Engineering an antibody Fv against polyhydroxyalkanoic acid synthase

The target is polyhydroxyalkanoic acid synthase from Burkholderiales, possibly a single domain of it: MPELHIRREHRLGLKAARAAAHRWTQEAEREWGMQCRTEPGSREDQIHFERTGVSGCLTVGGDRFDLQVKLGFMLGPMAGRIEAQIRQSLDDLLGQG

The starting Fv, numbered sequentially along each chain, is: VH: QVQLVQSGAEVKKPGSSVKVSCKASGGSISFDPQSWVRQAPGQGLEWMGWIFPMFDATNYAQKFQGRVIITADESSNTAYMELNSLKSEDTAVYYCAKHFDDFYGTRDKNKEDDPMIWGQGTMVTVSS VL: DIVLTQTPLSLPVSLGDQASISCRSSQSVVDSDGDEQLHWYLQKPGQSPKLLIYKASNRQSGVPDRFSGSGSGTDFTLKISRVEAEDLGVYFCSQLSYDLTITFGAGTKLELK

Computed backbone of the complex, before any changes:
């Protein structure tokens, strides 16, 4: 089962990082069929997301995003394309990439 | 509770083409691969290929490479299989099928599985 | 390419008998997670195939517990502890490869003596 670990450093601060993460979750729900659930914290949030064949967590901090994703067998052939799309989606949100 | 409903039976002449549709309800076709499998009368099952609509990716069995085209229309939630240059040995029931994955995010399934689901089949008869 | 060899190809039974069907793979069907990508289907006359057992030994929801699957690596068995009339039909093993190609066995027809 492929696992993806993706980290992006940023200088947004927590308020802006939460807004970016919210936009990211809306895209994940629309484009990927995810169900997302946010666990807020004082210094970081954890956004859990899942669908058939995918589970993961985005940690949202004031200076970084830390993403962990597990992919089921049916997505194995697409794991490289999934990783590339995820990296691009995070870059777009952080840098107007 | 995903259901797959296929288009009706067809009678075709050798050298022609057939395009079979498979409309899904109760779930989107976009996020999972869907296969086409055929069965000649009295024979076993033969995998033809799959499509993964969200990636616009296909994979075809070597036997059908060059003759089969599998497509999907995400807006109508319908997959299609087109088989060209038909021969009498292409007479078969053609099935669409949704692949299952027993991995779900929370480790426990959300009550309903995503089971392997088959359409009802489409009889294609190729005769002169 | 993986070849699945089913035996027997025809299995005549009386109702209430135990039935045993073998599927042998030309190569290991174990995926990178250690799971056996070997599955069993029943096709009743005039119907589409239905999944019974996935990953060698897991019963699909709604499948009676008289069905059990076992085996590992290359040798797999489907057992029916007491055959009922609704169990008659053709049983297929299948293998799902990493690129999601599907291989099917030739089938075993379970029929009344």
């Amino acid at each position: 089962m492929p696992e993806l670990h993706i980290r992006r450093e940023h200088r947004l601060g927590l308020k802006a990082a939460r807004a970016a993460a919210h936009r990211w979750t809306q895209e994940a729900e629309r484009e990927w069929g995810m169900q997302c659930r946010t666990e807020p914290g004082s210094r970081e949030d954890q956004i859990h997301f899942e669908r058939t064949g995918v589970s993961g967590c985005l940690t949202v901090g004031g200076d970084r995003f830390d993403l962990q994703v597990k992919l089921g067998f049916m997505l194995g052939p697409m794991a490289g394309r999934i990783e590339a799309q995820i990296r691009q989606s995070l870059d777009d949100l952080l840098g107007q990439g | 509770q995903v259901q797959l409903v296929q288009s009706g039976a067809e009678v075709k002449k050798p050298g022609s083409s057939v395009k079979v549709s498979c409309k899904a309800s109760g779930g989107s076709i976009s996020f999972d691969p869907q296969s086409w499998v055929r069965q000649a009368p009295g024979q076993g099952l033969e995998w033809m290929g799959w499509i993964f609509p969200m990636f616009d990716a296909t994979n075809y069995a070597q036997k059908f490479q060059g003759r089969v085209i599998i497509t999907a229309d995400e807006s109508s939630n319908t997959a299609y299989m087109e088989l060209n240059s038909l021969k009498s040995e292409d007479t078969a029931v053609y099935y669409c099928a949704k692949h299952f994955d027993d991995f779900y995010g929370t480790r426990d399934k959300n009550k309903e599985d995503d089971p392997m689901i088959w359409g009802q089949g489409t009889m294609v008869t190729v005769s002169s | 390419d993986i070849v699945l060899t089913q035996t027997p190809l025809s299995l005549p039974v009386s109702l209430g008998d135990q039935a045993s069907i073998s599927c042998r793979s030309s190569q290991s069907v174990v995926d990178s997670d250690g799971d056996e990508q070997l599955h069993w289907y029943l096709q009743k006359p005039g119907q589409s195939p239905k999944l019974l057992i996935y990953k060698a030994s897991n019963r699909q929801s709604g499948v009676p517990d008289r069905f059990s699957g076992s085996g590992s690596g290359t040798d797999f068995t489907l057992k029916i502890s007491r055959v009922e009339a609704e169990d008659l039909g053709v049983y297929f093993c299948s293998q799902l490869s990493y690129d999601l190609t599907i291989t099917f066995g030739a089938g075993t027809k379970l029929e009344l003596k």

All structures and binding changes here are computed rather than measured, with each variant judged by a score for its predicted interface.

The first candidate combines heavy-chain F55→E and D101→M. In CDR-H2, F55 lies against the target's helical M78, R81 and I82, with a backbone hydrogen bond to R81. In CDR-H3, D101 touches target G53, G72 and M74 and hydrogen-bonds to the M74 backbone. The pair is far inferior by the score, and the starting design remains the incumbent. No reliable complex is predicted. Putting a charge against methionine and isoleucine could be costly, as could losing the aspartate's hydrogen bond.

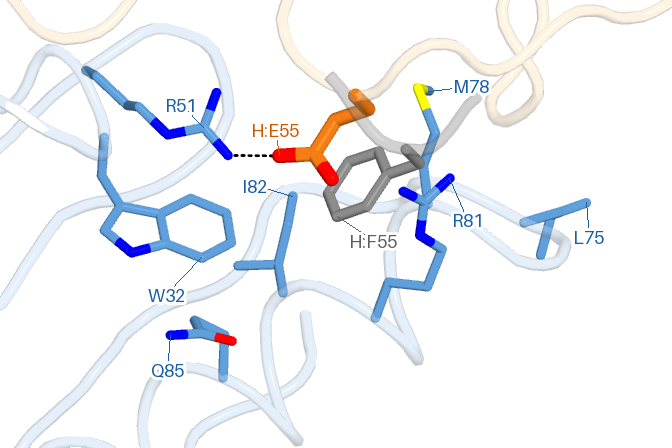
Heavy-chain F55→E near target M78, R81 and I82, with the old side chain gray, the new one orange and target residues blue. Dashes in these pictures mark polar contacts in a single prediction; the description keeps to bonds found in a majority of the models.

Next comes heavy-chain F31→N in CDR-H1, where the phenylalanine rests on target W32 and G33 and its backbone hydrogen-bonds to R51. By the score, this candidate is far inferior. The model cannot place it with confidence, probably because a small polar amide cannot replace the ring's broad contact with the tryptophan.

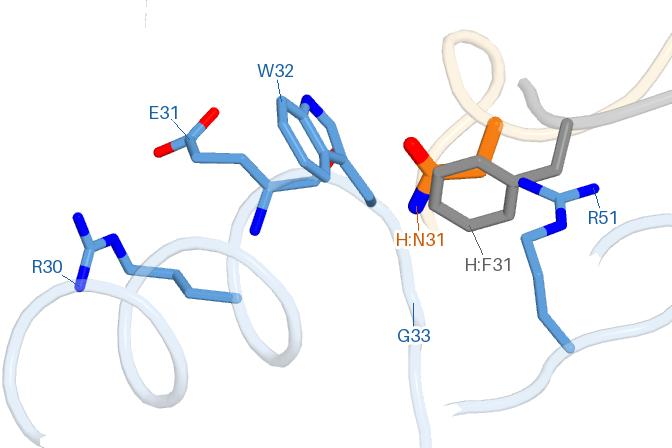
Heavy-chain F31→N beside target W32, G33 and R51.

Heavy-chain D101→E is then paired with light-chain Q37→W. The aspartate holds the backbone of target M74, while the CDR-L1 glutamine touches target F73. The candidate is superior by the score and becomes the incumbent, with both mutations carried forward. The Fv shifts, leaving E101 without a stable contact and setting W37 against target M74. Heavy-chain Y104 gains a hydrogen bond to target R51, while heavy-chain F55 loses its bond to R81. An indole plausibly suits the nonpolar methionine, but neither mutation can be credited alone.

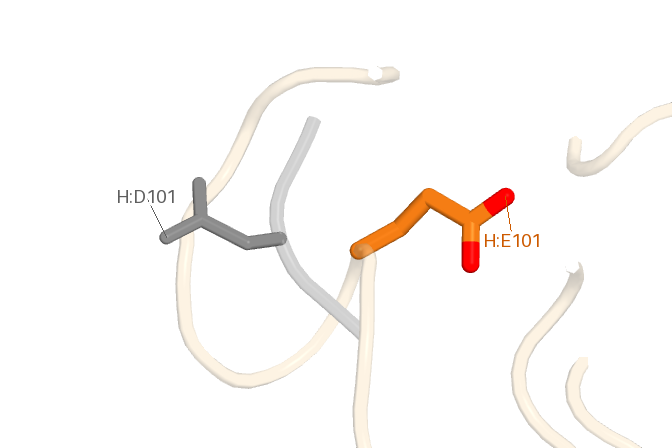
Heavy-chain D101→E, with the old binder overlaid on the new pose and no target residue close enough to draw.

Heavy-chain F103→D and Y104→Q replace neighboring CDR-H3 rings. F103 now only grazes target M74 and L75, whereas Y104 hydrogen-bonds to target R51 and covers T52 and G53. The result is inferior by the score. In a shifted pose, D103 has no lasting partner and Q104 keeps only G53. The lost aromatic surface and arginine bond may outweigh the contacts recovered elsewhere.

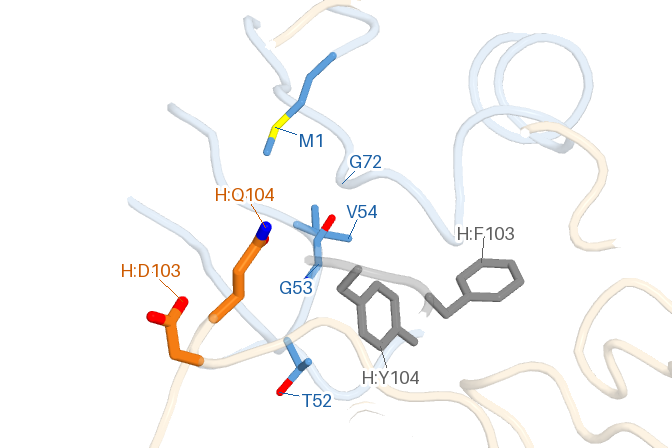
Heavy-chain Y104→Q and F103→D near target T52, G53 and V54, with the old binder overlaid on the new pose.

Another candidate joins heavy-chain Y104→F to light-chain Y98→R. The first tyrosine bonds to target R51, and the second, in CDR-L3, lies on target F73 and P77. The score places this pair far below the incumbent. No dependable pose emerges. Phenylalanine lacks the hydroxyl for a side-chain hydrogen bond, and arginine brings charge to a nonpolar patch, so either could be responsible.

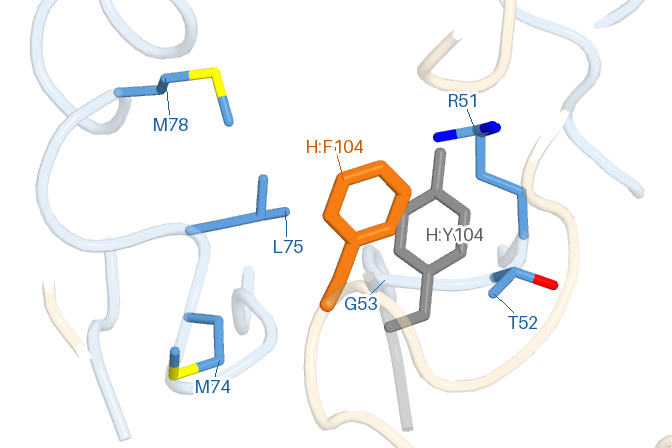
Heavy-chain Y104→F near target R51, T52 and G53.

Heavy-chain F31→Y adds a hydroxyl to the ring that contacts target E31, W32 and G33. This candidate proves superior by the score and takes over as the incumbent. The tyrosine preserves those contacts and the backbone bond to target R51, and adds a hydrogen bond to the backbone of target R30. The likely benefit is an extra polar link at no cost in packing.

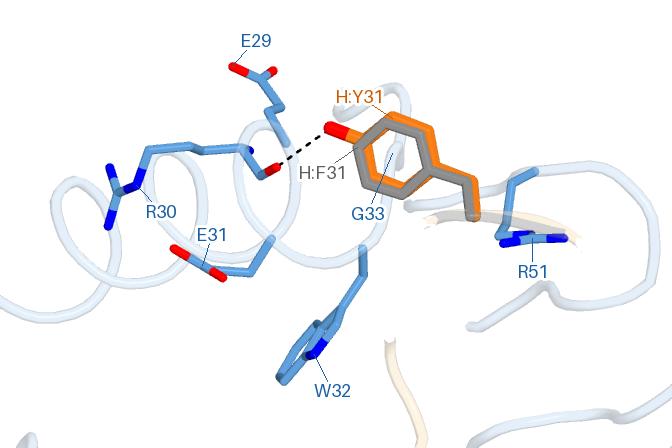
Heavy-chain F31→Y beside target R30, E31, W32 and G33.

In CDR-H3, heavy-chain F100→L is tried with G105→E. F100 touches target T52, while G105 has no consistent target contact. Together they are far inferior by the score. The predicted docking is uncertain. Leucine may fill the ring's space poorly, or the loop may need a backbone conformation that glycine adopts more easily.

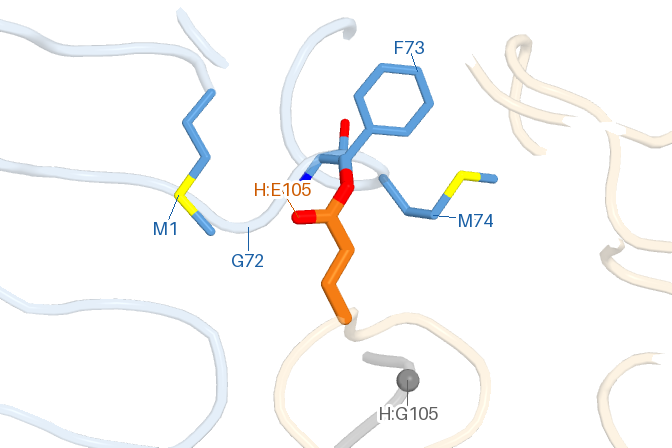
Heavy-chain G105→E near target G72, F73 and M74.

Heavy-chain Y31→K and F52→V remove the ring beside target W32, with its bond to R30, and a CDR-H2 ring that meets target M78. This candidate scores as far inferior. It has no trustworthy pose to inspect. Lysine offers no flat face for the tryptophan, and valine may be too short to reach the methionine.

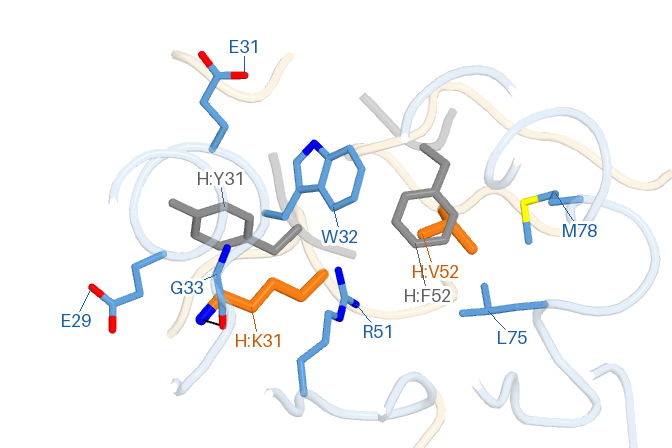
Heavy-chain Y31→K and F52→V near target W32, R51, L75 and M78.

The next pairing is heavy-chain Y31→F with light-chain D31→A. The tyrosine bonds to target R30, and the CDR-L1 aspartate sits against target F73. Superior by the score, the candidate becomes the incumbent with both mutations. The restored phenylalanine keeps its packing but loses the R30 bond. A31 still touches target F73, now joined by light-chain S32, D33 and W37. Only the alanine separates this design from the earlier incumbent with F31 and W37, so it accounts for the gain over that design. Removing the carboxylate probably lets the loop settle around the target's ring.

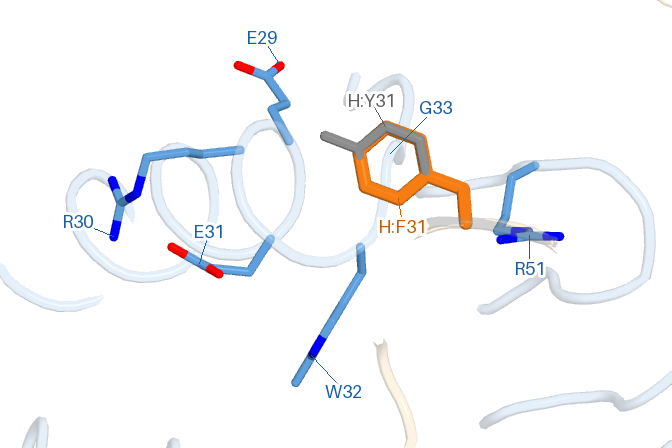
Heavy-chain Y31→F beside target R30, E31, W32 and G33.

Heavy-chain F100→V shrinks the side chain resting on target T52. The score rates it far inferior. Valine makes no persistent target contact, and light-chain W37 and Y98 lose target F73 and G76, respectively. These wider losses suggest that the phenylalanine also supports the arrangement of neighboring loops.

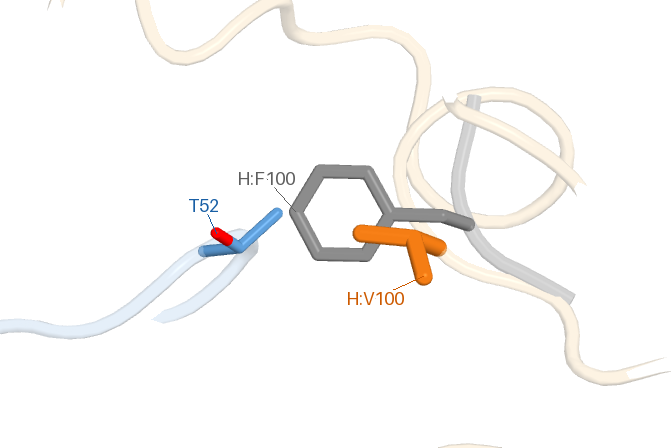
Heavy-chain F100→V beside target T52.

Heavy-chain F103→Y adds a hydroxyl to a ring now lying against target L75. The candidate is far inferior by the score. The Fv moves, the tyrosine merely brushes target G53, S55 and K70, and heavy-chain M54 and Y104 lose their hydrogen bonds to target Q85 and R51. A hydroxyl may be hard to accommodate beside the leucine.

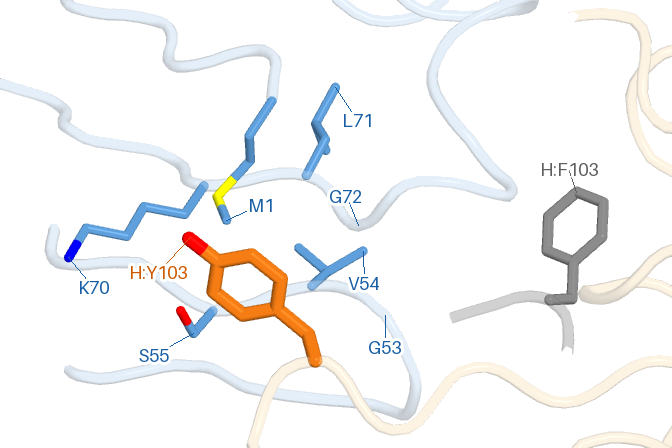
Heavy-chain F103→Y near target G53, S55 and K70, with the old binder overlaid on the new pose.

Heavy-chain T106→V alters a CDR-H3 residue that only skims target T52. The two designs are comparable by the score, so the incumbent stays. Valine has a similar shape and makes the same marginal contact, suggesting that the threonine hydroxyl contributes little.

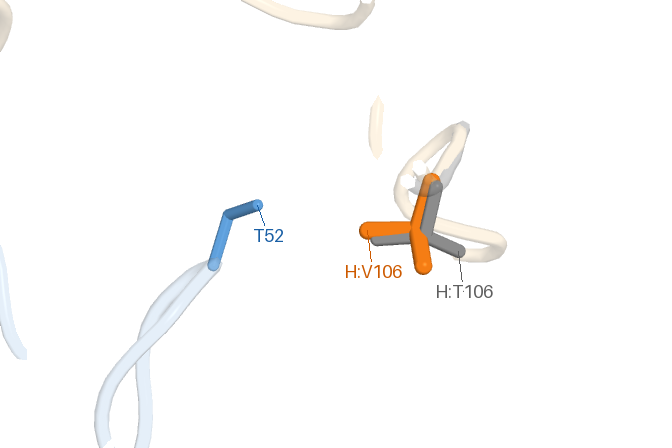
Heavy-chain T106→V beside target T52.

Heavy-chain F100→L returns, this time with light-chain Y98→D. The phenylalanine contacts target T52, and the tyrosine spans target F73, G76 and P77. By the score, the combination is far inferior. Leucine still reaches T52, but aspartate scarcely meets F73, M74 and P77, and light-chain L100 loses target M78. New heavy-chain hydrogen bonds do not compensate. A short, charged side chain seems ill suited to this nonpolar surface, though the leucine may share the blame.

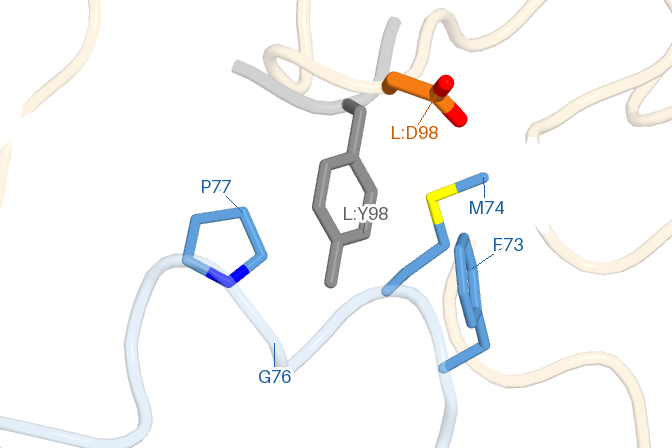
Light-chain Y98→D near target F73, M74, G76 and P77.

Heavy-chain M54→I is combined with light-chain Y98→F. In CDR-H2, M54 packs against target W32 and R51 and makes a backbone bond to Q85, while Y98 covers target F73, G76 and P77. These conservative mutations are far inferior by the score. The pose shifts, with I54 retaining only W32 and F98 only F73, and heavy-chain Y104 loses its bond to target R51. Branched isoleucine may fit less well than flexible methionine, but the missing tyrosine hydroxyl could also matter.

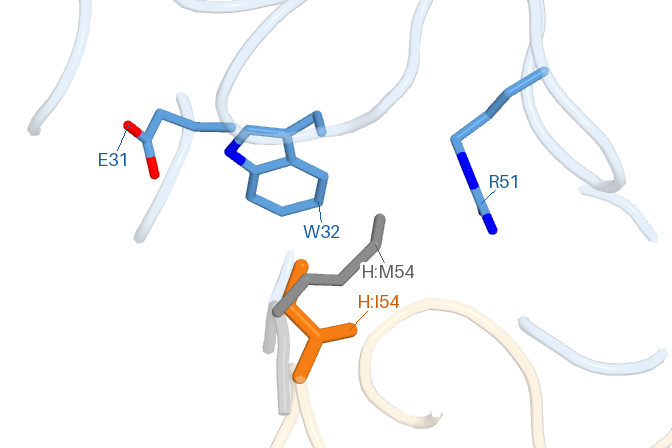
Heavy-chain M54→I near target E31, W32 and R51.

Light-chain D33→N neutralizes a CDR-L1 residue touching target F73. Against the incumbent, it is far inferior by the score. The model finds no convincing complex. The contacts do not explain this, although the aspartate might help shape its own loop.

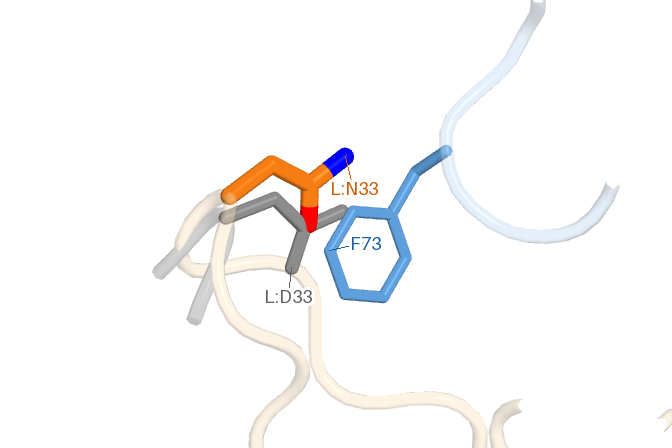
Light-chain D33→N beside target F73, with the variant overlaid on the earlier design's pose.

Heavy-chain F31→W and F103→W enlarge the rings that meet target W32 and L75, respectively. The score marks the candidate as far inferior. Its placement is unresolved, and one or both indoles may be too bulky for their sites.

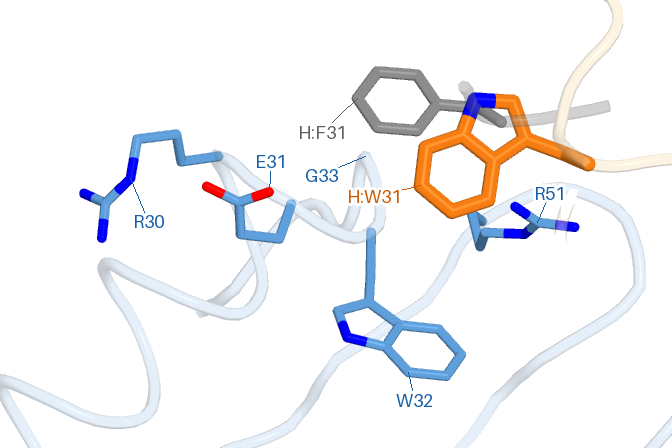
Heavy-chain F31→W beside target E31, W32, G33 and R51.

The best design overall carries heavy-chain D101→E and light-chain D31→A and Q37→W, with heavy-chain position 31 back at phenylalanine. It is far superior to the start by the score, and its interface is predicted with confidence.

Its sequence is: VH: QVQLVQSGAEVKKPGSSVKVSCKASGGSISFDPQSWVRQAPGQGLEWMGWIFPMFDATNYAQKFQGRVIITADESSNTAYMELNSLKSEDTAVYYCAKHFEDFYGTRDKNKEDDPMIWGQGTMVTVSS VL: DIVLTQTPLSLPVSLGDQASISCRSSQSVVASDGDEWLHWYLQKPGQSPKLLIYKASNRQSGVPDRFSGSGSGTDFTLKISRVEAEDLGVYFCSQLSYDLTITFGAGTKLELK

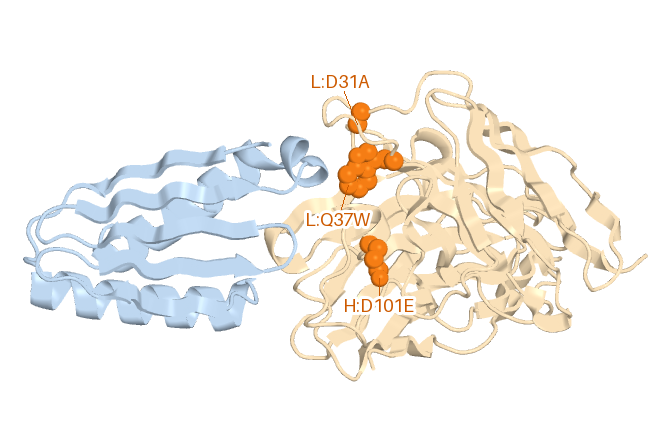
The final complex, with the target pale blue, the binder pale orange and side chains that differ from the start as orange spheres.

The predictions favor a binder that covers two regions of this target. Around target W32, R51 and T52, they favor phenylalanine or tyrosine at heavy-chain 31 and phenylalanine at heavy-chain 100. Heavy-chain M54 adds packing, while heavy-chain D32 and Y104 hold target R51 through a salt bridge and a hydrogen bond.

Along the helical surface from target F73 to I82, they favor mostly nonpolar partners: heavy-chain F52, F55 and F103, and light-chain A31, W37, L96, Y98 and L100. The evidence is most direct for heavy-chain positions 31, 100 and 103 and light-chain positions 31 and 33, since the rest rely on paired mutations or modelled contacts. The predictions argue against shrinking the contact rings, replacing them with charged residues or adding a hydroxyl at heavy-chain 103. Charge must still be judged position by position, because beside target F73 they favor removing light-chain D31 but keeping light-chain D33.